# Case Study: A Nanobody Against an S24 Family Peptidase

The target is the S24 family peptidase from *Arcobacter arenosus*, possibly a single domain of it.

Target sequence: MKLEYIDIFDDNKTKVLIIQRDLINDEEFNEKSLFALIVDGKSMQPKILDKEVIVVDLSQKIVLDEKIYVVHFEGKMWVKKYDETSQNFISINPEFSHLVYNKDEVHIVGKVLDISR

Starting nanobody, numbered sequentially from its first residue: QVQLVESGGGLVQAGGSLRLSCAASGSVSRLFYMGWYRQAPGKQRDFLAVIFRDGSANYADSVKGRFTISRDNAKNTAYLQMNSLKVEDTAVYYCAASSGVGSSLQYWGQGTQVTVSS

The predicted pose of the binder on its target:
Amino acid sequence: MKLEYIDIFDDNKTKVLIIQRDLINDEEFNEKSLFALIVDGKSMQPKILDKEVIVVDLSQKIVLDEKIYVVHFEGKMWVKKYDETSQNFISINPEFSHLVYNKDEVHIVGKVLDISR
Amino acid sequence: QVQLVESGGGLVQAGGSLRLSCAASGSVSRLFYMGWYRQAPGKQRDFLAVIFRDGSANYADSVKGRFTISRDNAKNTAYLQMNSLKVEDTAVYYCAASSGVGSSLQYWGQGTQVTVSS
């Protein structure tokens, strides 16, 4: 499948992400609710790299353990992993382990698809 | 490229209402979210409201119940309806938008002044 995105690191040019359906590890997603976004930040490294393009399913607002979400808090959007044990959204990169948000503090924007490289 | 232009600011009496508009032009079909911020003199810029591409919205606690964000997809315009205005709402109001996710917003408007008199 093909998704357009804006490359904010390349003069805001419109680019195309080409996704092989066989590489999508998620069993269910709403293809009509997918949105491709470029990541500005290192807090999810090495799982999600700075300047990597992610795919978000905006229809998925219910949080599941170990899954990755785009969340919004006080004017900022973050990519975080949900930890059910603590009920917190956390960073994968240890350098950002102090940035922790309880699930009740954030607005869930959507679920990040797990796509094999 | 996206440009954001705010309008609808002005002078209003306390208790009154204003409706701000943010018209987006350029590559607007790829805007992930649009939002409103404000900055009073000598203060940091504060988040007020955001509306996402699926129409969901989120608000700062300070304006919840008084302010409503909406969007008109046909006009590529976001609105901020501000009711029950107070003198402390006096600020420059900025529209912002993003096509990415991370620590910075991508696009900002020039701002529109809102002055609330007692």
């Amino acid at each position: 499948m093909k998704l357009e995105y804006i490359d904010i690191f390349d003069d805001n040019k419109t680019k195309v992400l080409i996704i092989q359906r066989d590489l999508i590890n998620d069993e269910e997603f709403n293809e009509k609710s997918l949105f491709a976004l470029i990541v500005d930040g290192k807090s999810m490294q090495p799982k999600i790299l700075d300047k990597e393009v992610i795919v978000v399913d905006l229809s998925q607002k219910i949080v599941l353990d170990e899954k990755i979400y785009v969340v919004h808090f006080e004017g900022k959007m973050w990519v975080k992993k949900y930890d059910e044990t603590s009920q917190n959204f956390i960073s994968i990169n240890p350098e950002f382990s102090h940035l922790v948000y309880n699930k009740d503090e954030v607005h869930i924007v959507g679920k990040v698809l797990d796509i094999s490289r | 490229q996206v440009q954001l232009v705010e309008s609808g600011g002005g002078l209003v009496q306390a208790g009154g209402s204003l409706r701000l508009s943010c018209a987006a032009s350029g590559s607007v079909s790829r805007l992930f979210y649009m939002g409103w911020y404000r900055q009073a003199p000598g203060k940091q810029r504060d988040f007020l409201a955001v509306i996402f591409r699926d129409g969901s919205a989120n608000y700062a606690d300070s304006v919840k119940g008084r302010f409503t964000i909406s969007r008109d997809n046909a006009k590529n315009t976001a609105y901020l309806q501000m009711n029950s205005l107070k003198v402390e709402d006096t600020a420059v109001y900025y529209c912002a938008a993003s096509s990415g996710v991370g620590s910075s917003l991508q696009y900002w408007g020039q701002g529109t002044q809102v002055t609330v008199s007692s």

Every structure and every binding outcome below was computed, not measured, and should be read as a prediction.

## CDR1 and CDR3 against the target's strands

Trial 1 paired two CDR1 mutations, R30S and F32H. This variant was compared with the starting design, which served as the first running best, and its predicted binding was judged worse. In the starting design, the binder's Arg30 lay against target Glu4 and Ile6, while its Phe32 sat among Phe35, Leu37, Leu58, Met77 and Val109, a largely greasy patch of the target. Ser30 still touched Ile6, along with Tyr5, but no longer Glu4. His32 kept Phe35, Leu37 and Met77 and lost Leu58 and Val109. The binder's Ser29 gained a hydrogen bond to Glu4. A likely reason for the loss is that histidine, more polar than phenylalanine, suited the greasy patch less well, but the two mutations came together and their shares cannot be separated. The starting design remained the running best.

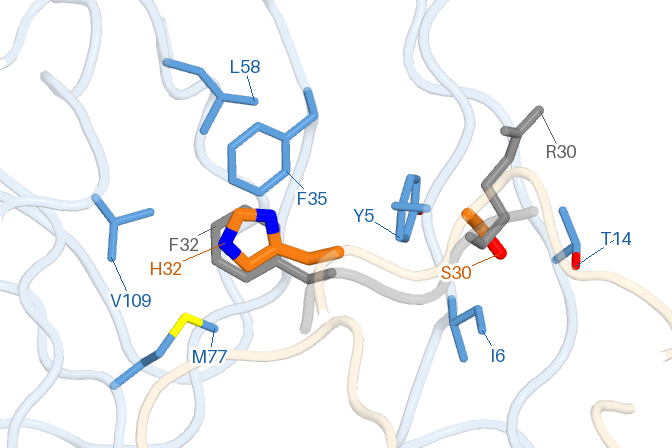
Close-up of R30S and F32H with target Tyr5, Ile6, Thr14, Phe35, Leu58, Met77 and Val109; old side chains are gray, new ones orange and target residues blue. Only one of the repeated predictions is pictured each time, with dashes for its possible hydrogen bonds; the text goes by what most predictions agree on, which may be fewer bonds.

Trial 2 tested the CDR3 mutation Y107A. For this variant, the interface with the target was predicted to bind better. Tyr107 had rested against target Asn12, a polar strand residue, and Ala107 made no lasting contact with the target at all. Elsewhere, the binder's Phe32 added packing against target Val70. Perhaps the large aromatic ring had gained little from a small polar partner, so that giving it up cost nothing. The contacts alone do not show why the prediction rose. Y107A was carried forward into the running best.

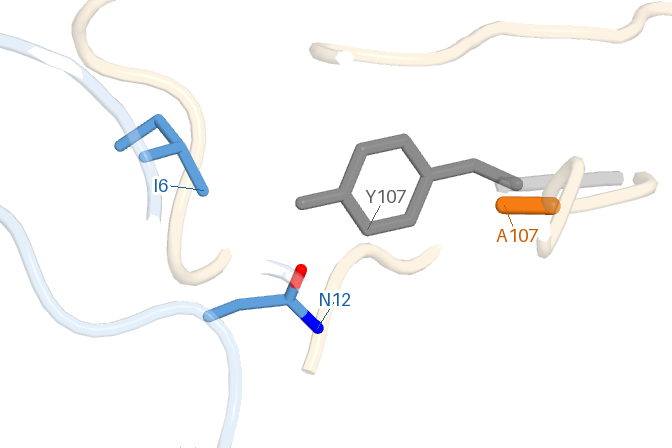
Close-up of Y107A with target Ile6 and Asn12.

## CDR2 over the target's strands

Trial 3 tested V50M, in CDR2. The binder carrying it was predicted to be a weaker hit than the running best. Val50 had packed on target His72, in a strand. Met50 kept that contact and reached Gly75, in a neighboring loop, as well. At the same time the binder's Arg30 exchanged a hydrogen bond to the backbone of target Glu4 for a salt bridge with the same residue. On paper none of this looks like a loss, and the contacts do not explain the result. The longer, more flexible side chain may simply have fitted less well. Val50 stayed in place.

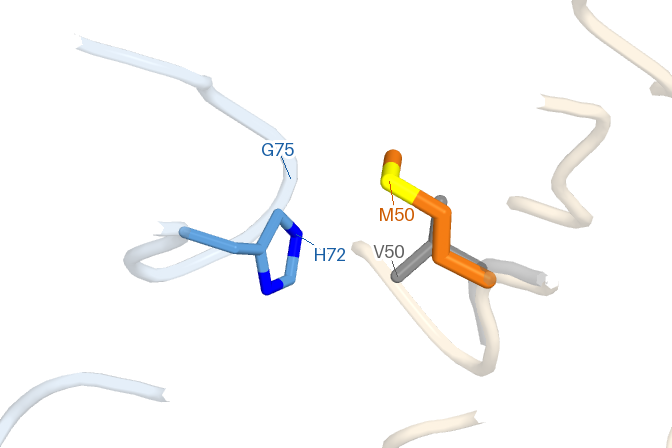
Close-up of V50M with target His72 and Gly75.

Trial 4 tested R53F, also in CDR2. When this mutation was modeled, the complex with the target was predicted to be stabilized. Arg53 had packed on target Phe35, and Phe53 packed on the same residue. The likely gain is in kind: an uncharged aromatic side chain is a more natural partner for another phenylalanine than a charged one. The surroundings shifted too. The binder's Gln1 gained a hydrogen bond to the backbone of target Asp11, Ser27 gained one to Thr14, and Val28 came to rest on Ile6. In exchange, Arg30 lost its hydrogen bond to the backbone of Glu4, Phe32 lost Val70, and Val101 lost Val39. R53F joined Y107A in the running best.

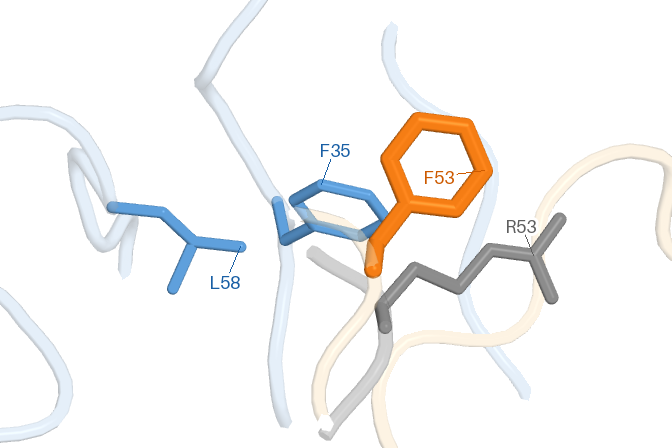
Close-up of R53F with target Phe35 and Leu58.

## CDR1 and the CDR3 loop

Trial 5 combined R30S and Y33F, both in CDR1. The predicted effect on the binder's hold on the target was a much looser grip. In the running best, Arg30 now used its side chain to hydrogen-bond the backbone of target Leu34 while packing on Phe35. Ser30 kept only the packing. Phe33 still packed on target Met77, just as Tyr33 had. The hydrogen bonds from Gln1 to Asp11 and from Ser27 to Thr14 disappeared, as did the contact between Val28 and Ile6, though Ser29 gained a hydrogen bond to Thr14. Serine is probably too short to replace what arginine did here, yet the pairing leaves open how much Y33F contributed. Neither mutation was kept.

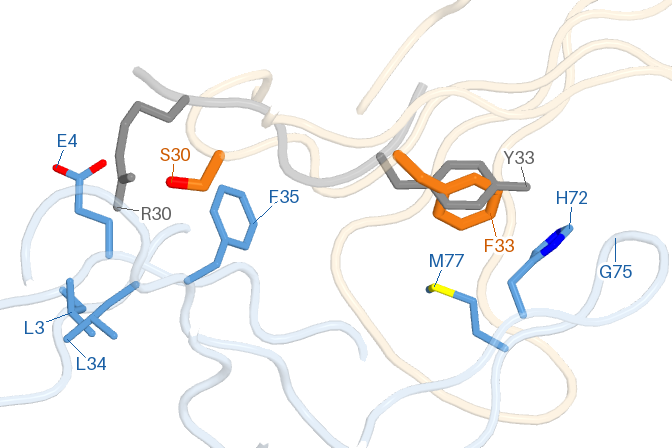
Close-up of R30S and Y33F with target Leu3, Glu4, Leu34, Phe35, His72, Gly75 and Met77.

Trial 6 tested S104D, in CDR3. This mutation was predicted to have almost no effect on binding. Ser104 had made no lasting contact with the target, and Asp104 only grazed Lys76. The charges are opposite, but so slight a contact probably offered little to gain. The hydrogen bond from the binder's Gln1 to the backbone of target Asp11 was lost. The running best kept Ser104.

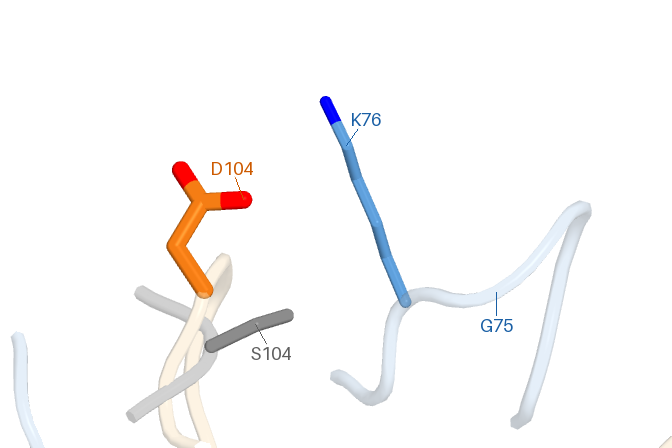
Close-up of S104D with target Gly75 and Lys76.

Trial 7 tested G102S, in CDR3. Scored against the running best, the variant was judged roughly equivalent in predicted binding. Gly102 had paired backbone to backbone with target Met77. Ser102 lost that hydrogen bond and packed on Ile8, in a target loop, instead. The neighboring Val101 also lost its backbone hydrogen bonds with Ile38 and Asp40, and Gln1 lost its bond to the backbone of Asp11. So many losses might have been expected to weaken the complex, and the contacts do not explain why the prediction held level. Gly102 was retained.

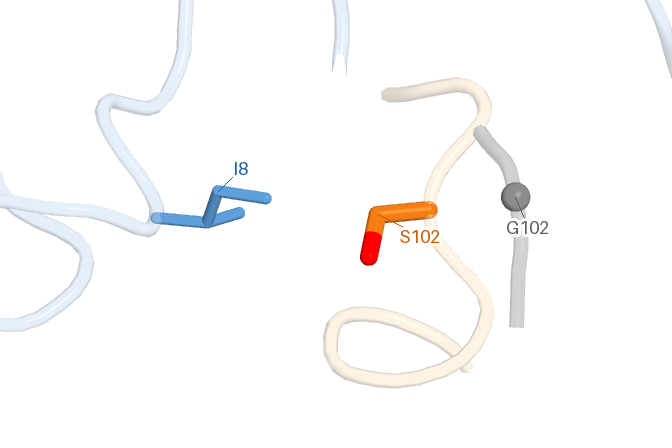
Close-up of G102S with target Ile8, the old binder laid onto the new complex.

## The outer turns of CDR1, CDR2 and CDR3

Trial 8 combined R30F, in CDR1, with A57L, in CDR2. For this variant, the interface with the target was predicted to bind worse. Phe30 packed on target Ile6 and Phe35, so it gained a greasy contact but gave up the hydrogen bond that Arg30 had made to the backbone of Leu34. Leu57, like Ala57 before it, came no closer than the fringe of target His107. Hydrogen bonds from the binder's Ser27 to Thr14 and from Ser56 to His107 were lost as well. A phenylalanine side chain cannot hydrogen-bond, which may account for part of the drop, but neither mutation can be blamed alone. Both were set aside.

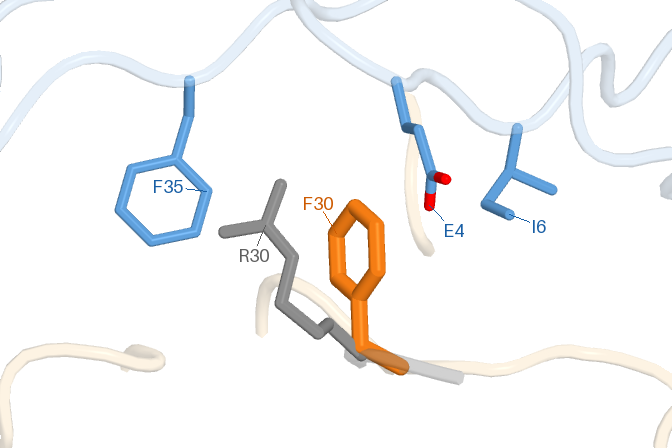
Close-up of R30F with target Glu4, Ile6 and Phe35, the old binder laid onto the new complex.

Trial 9 combined V28I, in CDR1, with L105Q, in CDR3. The binder carrying both was predicted to be a stronger hit than the running best. Val28 had packed on target Ile6 alone. Ile28 covered Glu4, Tyr5, Ile6 and Thr14, along one edge of the target. Leu105 had packed on Ile8, whereas Gln105 stood only at the margin of Ile8 and Asp40. The binder's Val2 also settled on Ile6 and Ser99 on Tyr5, while Val101 lost Val70. The slightly larger greasy side chain at position 28 plausibly helped, but no variant separated it from L105Q, so the credit stays shared. Both mutations entered the running best, beside Y107A and R53F.

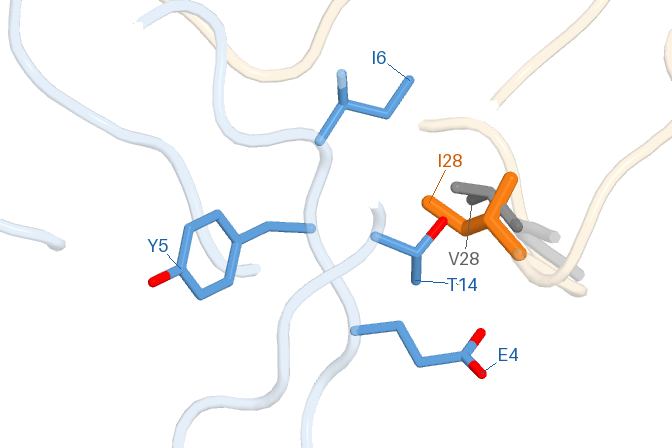
Close-up of V28I with target Glu4, Tyr5, Ile6 and Thr14.

## CDR1 in the greasy patch

Trial 10 tested F32Q, in CDR1. When this mutation was modeled, the complex with the target was predicted to be destabilized. Phe32 now packed on target Phe35, Leu37, Val56, Leu58, Met77 and Val109. Gln32 held on to Phe35, Leu37, Leu58 and Met77 but lost both valines. The binder's Ser99, in CDR3, lost its packing on Tyr5 and its hydrogen bonds with Ile6 and Ile38. Gln1 gained a hydrogen bond to Asp11. A polar side chain among greasy neighbors is a probable cause. Phe32 stayed.

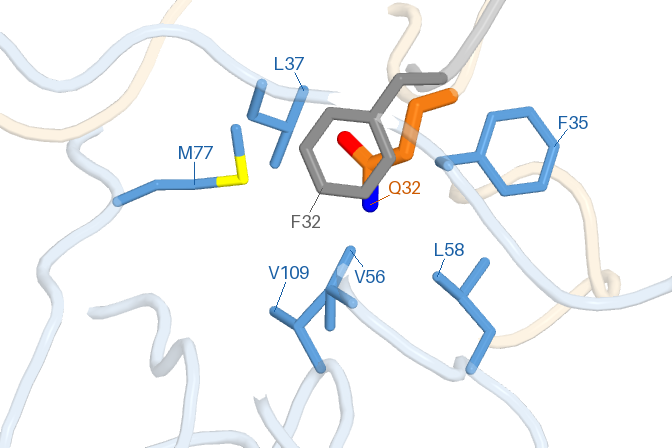
Close-up of F32Q with target Phe35, Leu37, Val56, Leu58, Met77 and Val109.

Trial 11 tested F32S at the same position. The binder's predicted hold on the target became far looser. Ser32 kept no lasting contact with the patch that Phe32 had filled. Arg30 formed a salt bridge with target Glu4, and the binder's Leu31 packed on Glu4 and Tyr5, but Val2 lost Ile6, Ser27 lost its hydrogen bond to Thr14, and Ile28 lost Glu4. Serine is both small and polar, so it probably left the greasy patch unfilled. Phe32 was again retained.

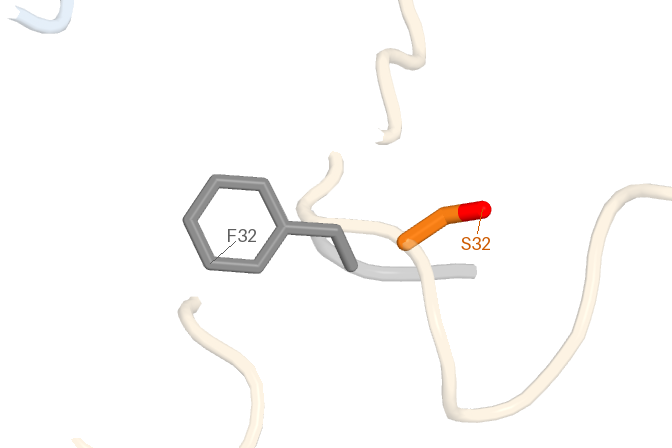
Close-up of F32S, the old binder laid onto the new complex, with no target residue near enough to be drawn.

Trial 12 tested F32V. This mutation was predicted to weaken binding. Val32 packed on target Phe35, Leu37 and Met77 but no longer met Val56, Leu58 or Val109. In CDR2, Phe52 lost Met77, Asp54 lost its packing on Leu58, and Asn58 lost its hydrogen bond to His72. A new backbone pairing between the binder's Gln1 and target Asn12 did not offset this. Valine is greasy but smaller than phenylalanine, which suggests that size matters here as well as polarity. The running best was unchanged.

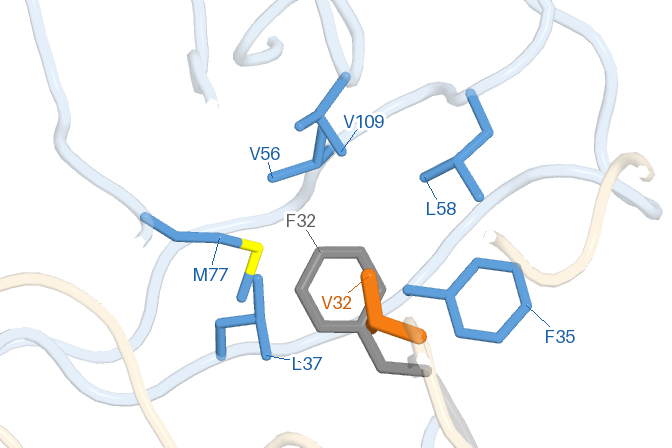
Close-up of F32V with target Phe35, Leu37, Val56, Leu58, Met77 and Val109.

## The CDR1 edge and its CDR2 neighbor

Trial 13 tested S27L, at the start of CDR1. Against the running best, the variant's predicted binding was judged about equivalent. Ser27 had hydrogen-bonded target Thr14, while Leu27 merely skirted Glu4 and Thr14. In CDR3, backbone hydrogen bonds from Ser103 and Ser104 to target Asp40 were lost, but Ser103 made a different hydrogen bond to Asp40 and packed on it, and Gln105 packed on Ile8. These gains may have balanced the losses. Ser27 was kept.

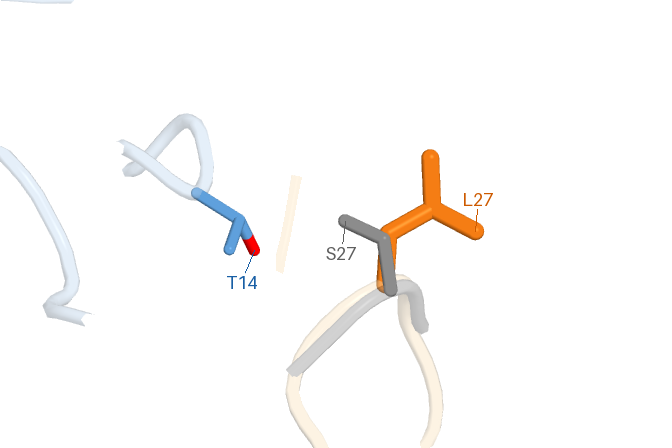
Close-up of S27L with target Thr14.

Trial 14 tested R30N, in CDR1. For this variant, the interface with the target was predicted to bind worse. Arg30 in the running best hydrogen-bonded the backbone of both Lys32 and Leu34 and packed on Phe35. Asn30 lost those hydrogen bonds and was left with only faint contacts to Glu4, Ile6 and Phe35. Val2, Ser27 and Ile28 also lost contacts along the same edge, though Phe32 regained Val70. Asparagine is polar but much shorter than arginine, and reach is the likely shortfall. Arg30 stayed.

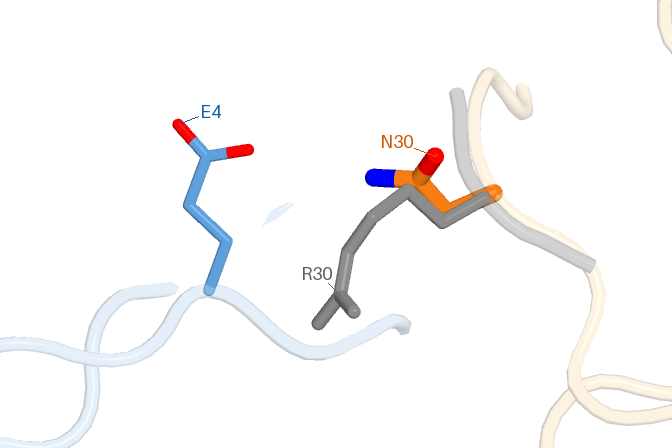
Close-up of R30N with target Glu4, the old binder laid onto the new complex.

Trial 15 tested F53V, in CDR2. The binder carrying it was predicted to be a weaker hit than the running best. Val53 still packed on target Phe35, but with a smaller side chain that has no aromatic ring, which may be why it fell short of Phe53. The binder's Val2 lost Ile6, Ser27 its hydrogen bond to Thr14, and Ile28 its contact with Glu4. Phe32 gained Val70 and Gln105 gained Phe9. Phe53 remained.

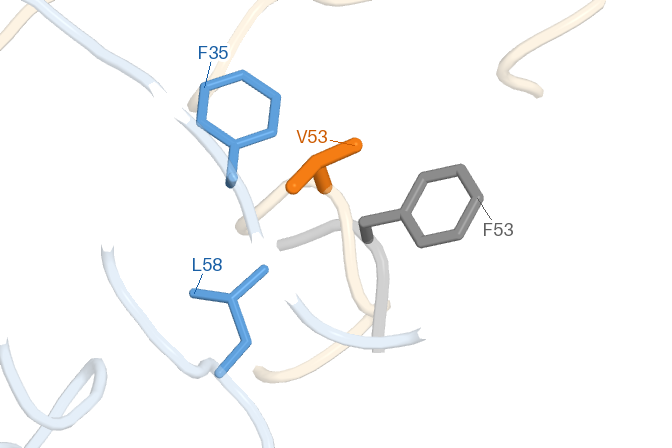
Close-up of F53V with target Phe35 and Leu58.

Trial 16 tested R30Y. When this mutation was modeled, the complex with the target was predicted to be strongly destabilized. Tyr30 packed on target Glu4 and Phe35 but made neither of the hydrogen bonds to the backbone of Lys32 and Leu34. Val2 lost Ile6, and Ile28 lost Glu4 and Tyr5. The aromatic contact apparently could not make up for arginine's lost hydrogen bonds. Arg30 was retained.

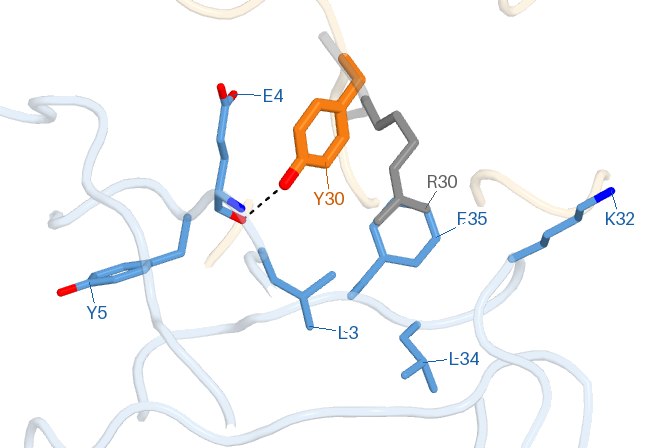
Close-up of R30Y with target Leu3, Glu4, Tyr5, Lys32, Leu34 and Phe35.

The overall best was therefore the design from trial 9, which carries Y107A, R53F, V28I and L105Q. It was predicted to bind far better than the starting nanobody.

Final nanobody: QVQLVESGGGLVQAGGSLRLSCAASGSISRLFYMGWYRQAPGKQRDFLAVIFFDGSANYADSVKGRFTISRDNAKNTAYLQMNSLKVEDTAVYYCAASSGVGSSQQAWGQGTQVTVSS

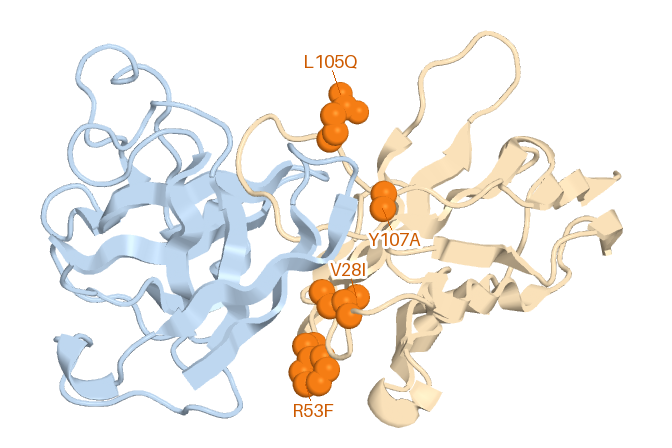
The whole final complex, with the target in pale blue, the binder in pale orange and the side chains that differ from the start as orange spheres.

## What this target wants from a binder

The predictions favor a large, greasy, aromatic side chain at binder position 32, facing target Phe35, Leu37, Val56, Leu58, Met77 and Val109. Glutamine, serine and valine each did worse there on their own, and histidine did worse alongside R30S. Small or polar replacements are best avoided.

At position 30 they favor arginine, whose side chain can hydrogen-bond the backbone of Lys32 and Leu34 while lying on Phe35. Asparagine and tyrosine failed singly; serine and phenylalanine failed only in combination with other mutations. Neither polarity nor an aromatic ring was enough by itself.

Position 53 favors phenylalanine against target Phe35, ahead of both arginine and valine. Position 50 favors valine over methionine beside His72, for reasons the contacts leave unclear. At position 107, alanine was preferred to tyrosine, a reminder that a visible contact is not always worth keeping.

Isoleucine at 28 and glutamine at 105 are favored as a pair, with their separate worth unknown. Positions 27, 102 and 104 tolerated the single changes tried. Y33F and A57L were never tested alone, so they support no firm rule.

Finally, the binder's Asp61 lies near target Glu74, a pairing of like charges that no trial addressed. Easing it would be a reasonable idea to test, not a lesson already learned.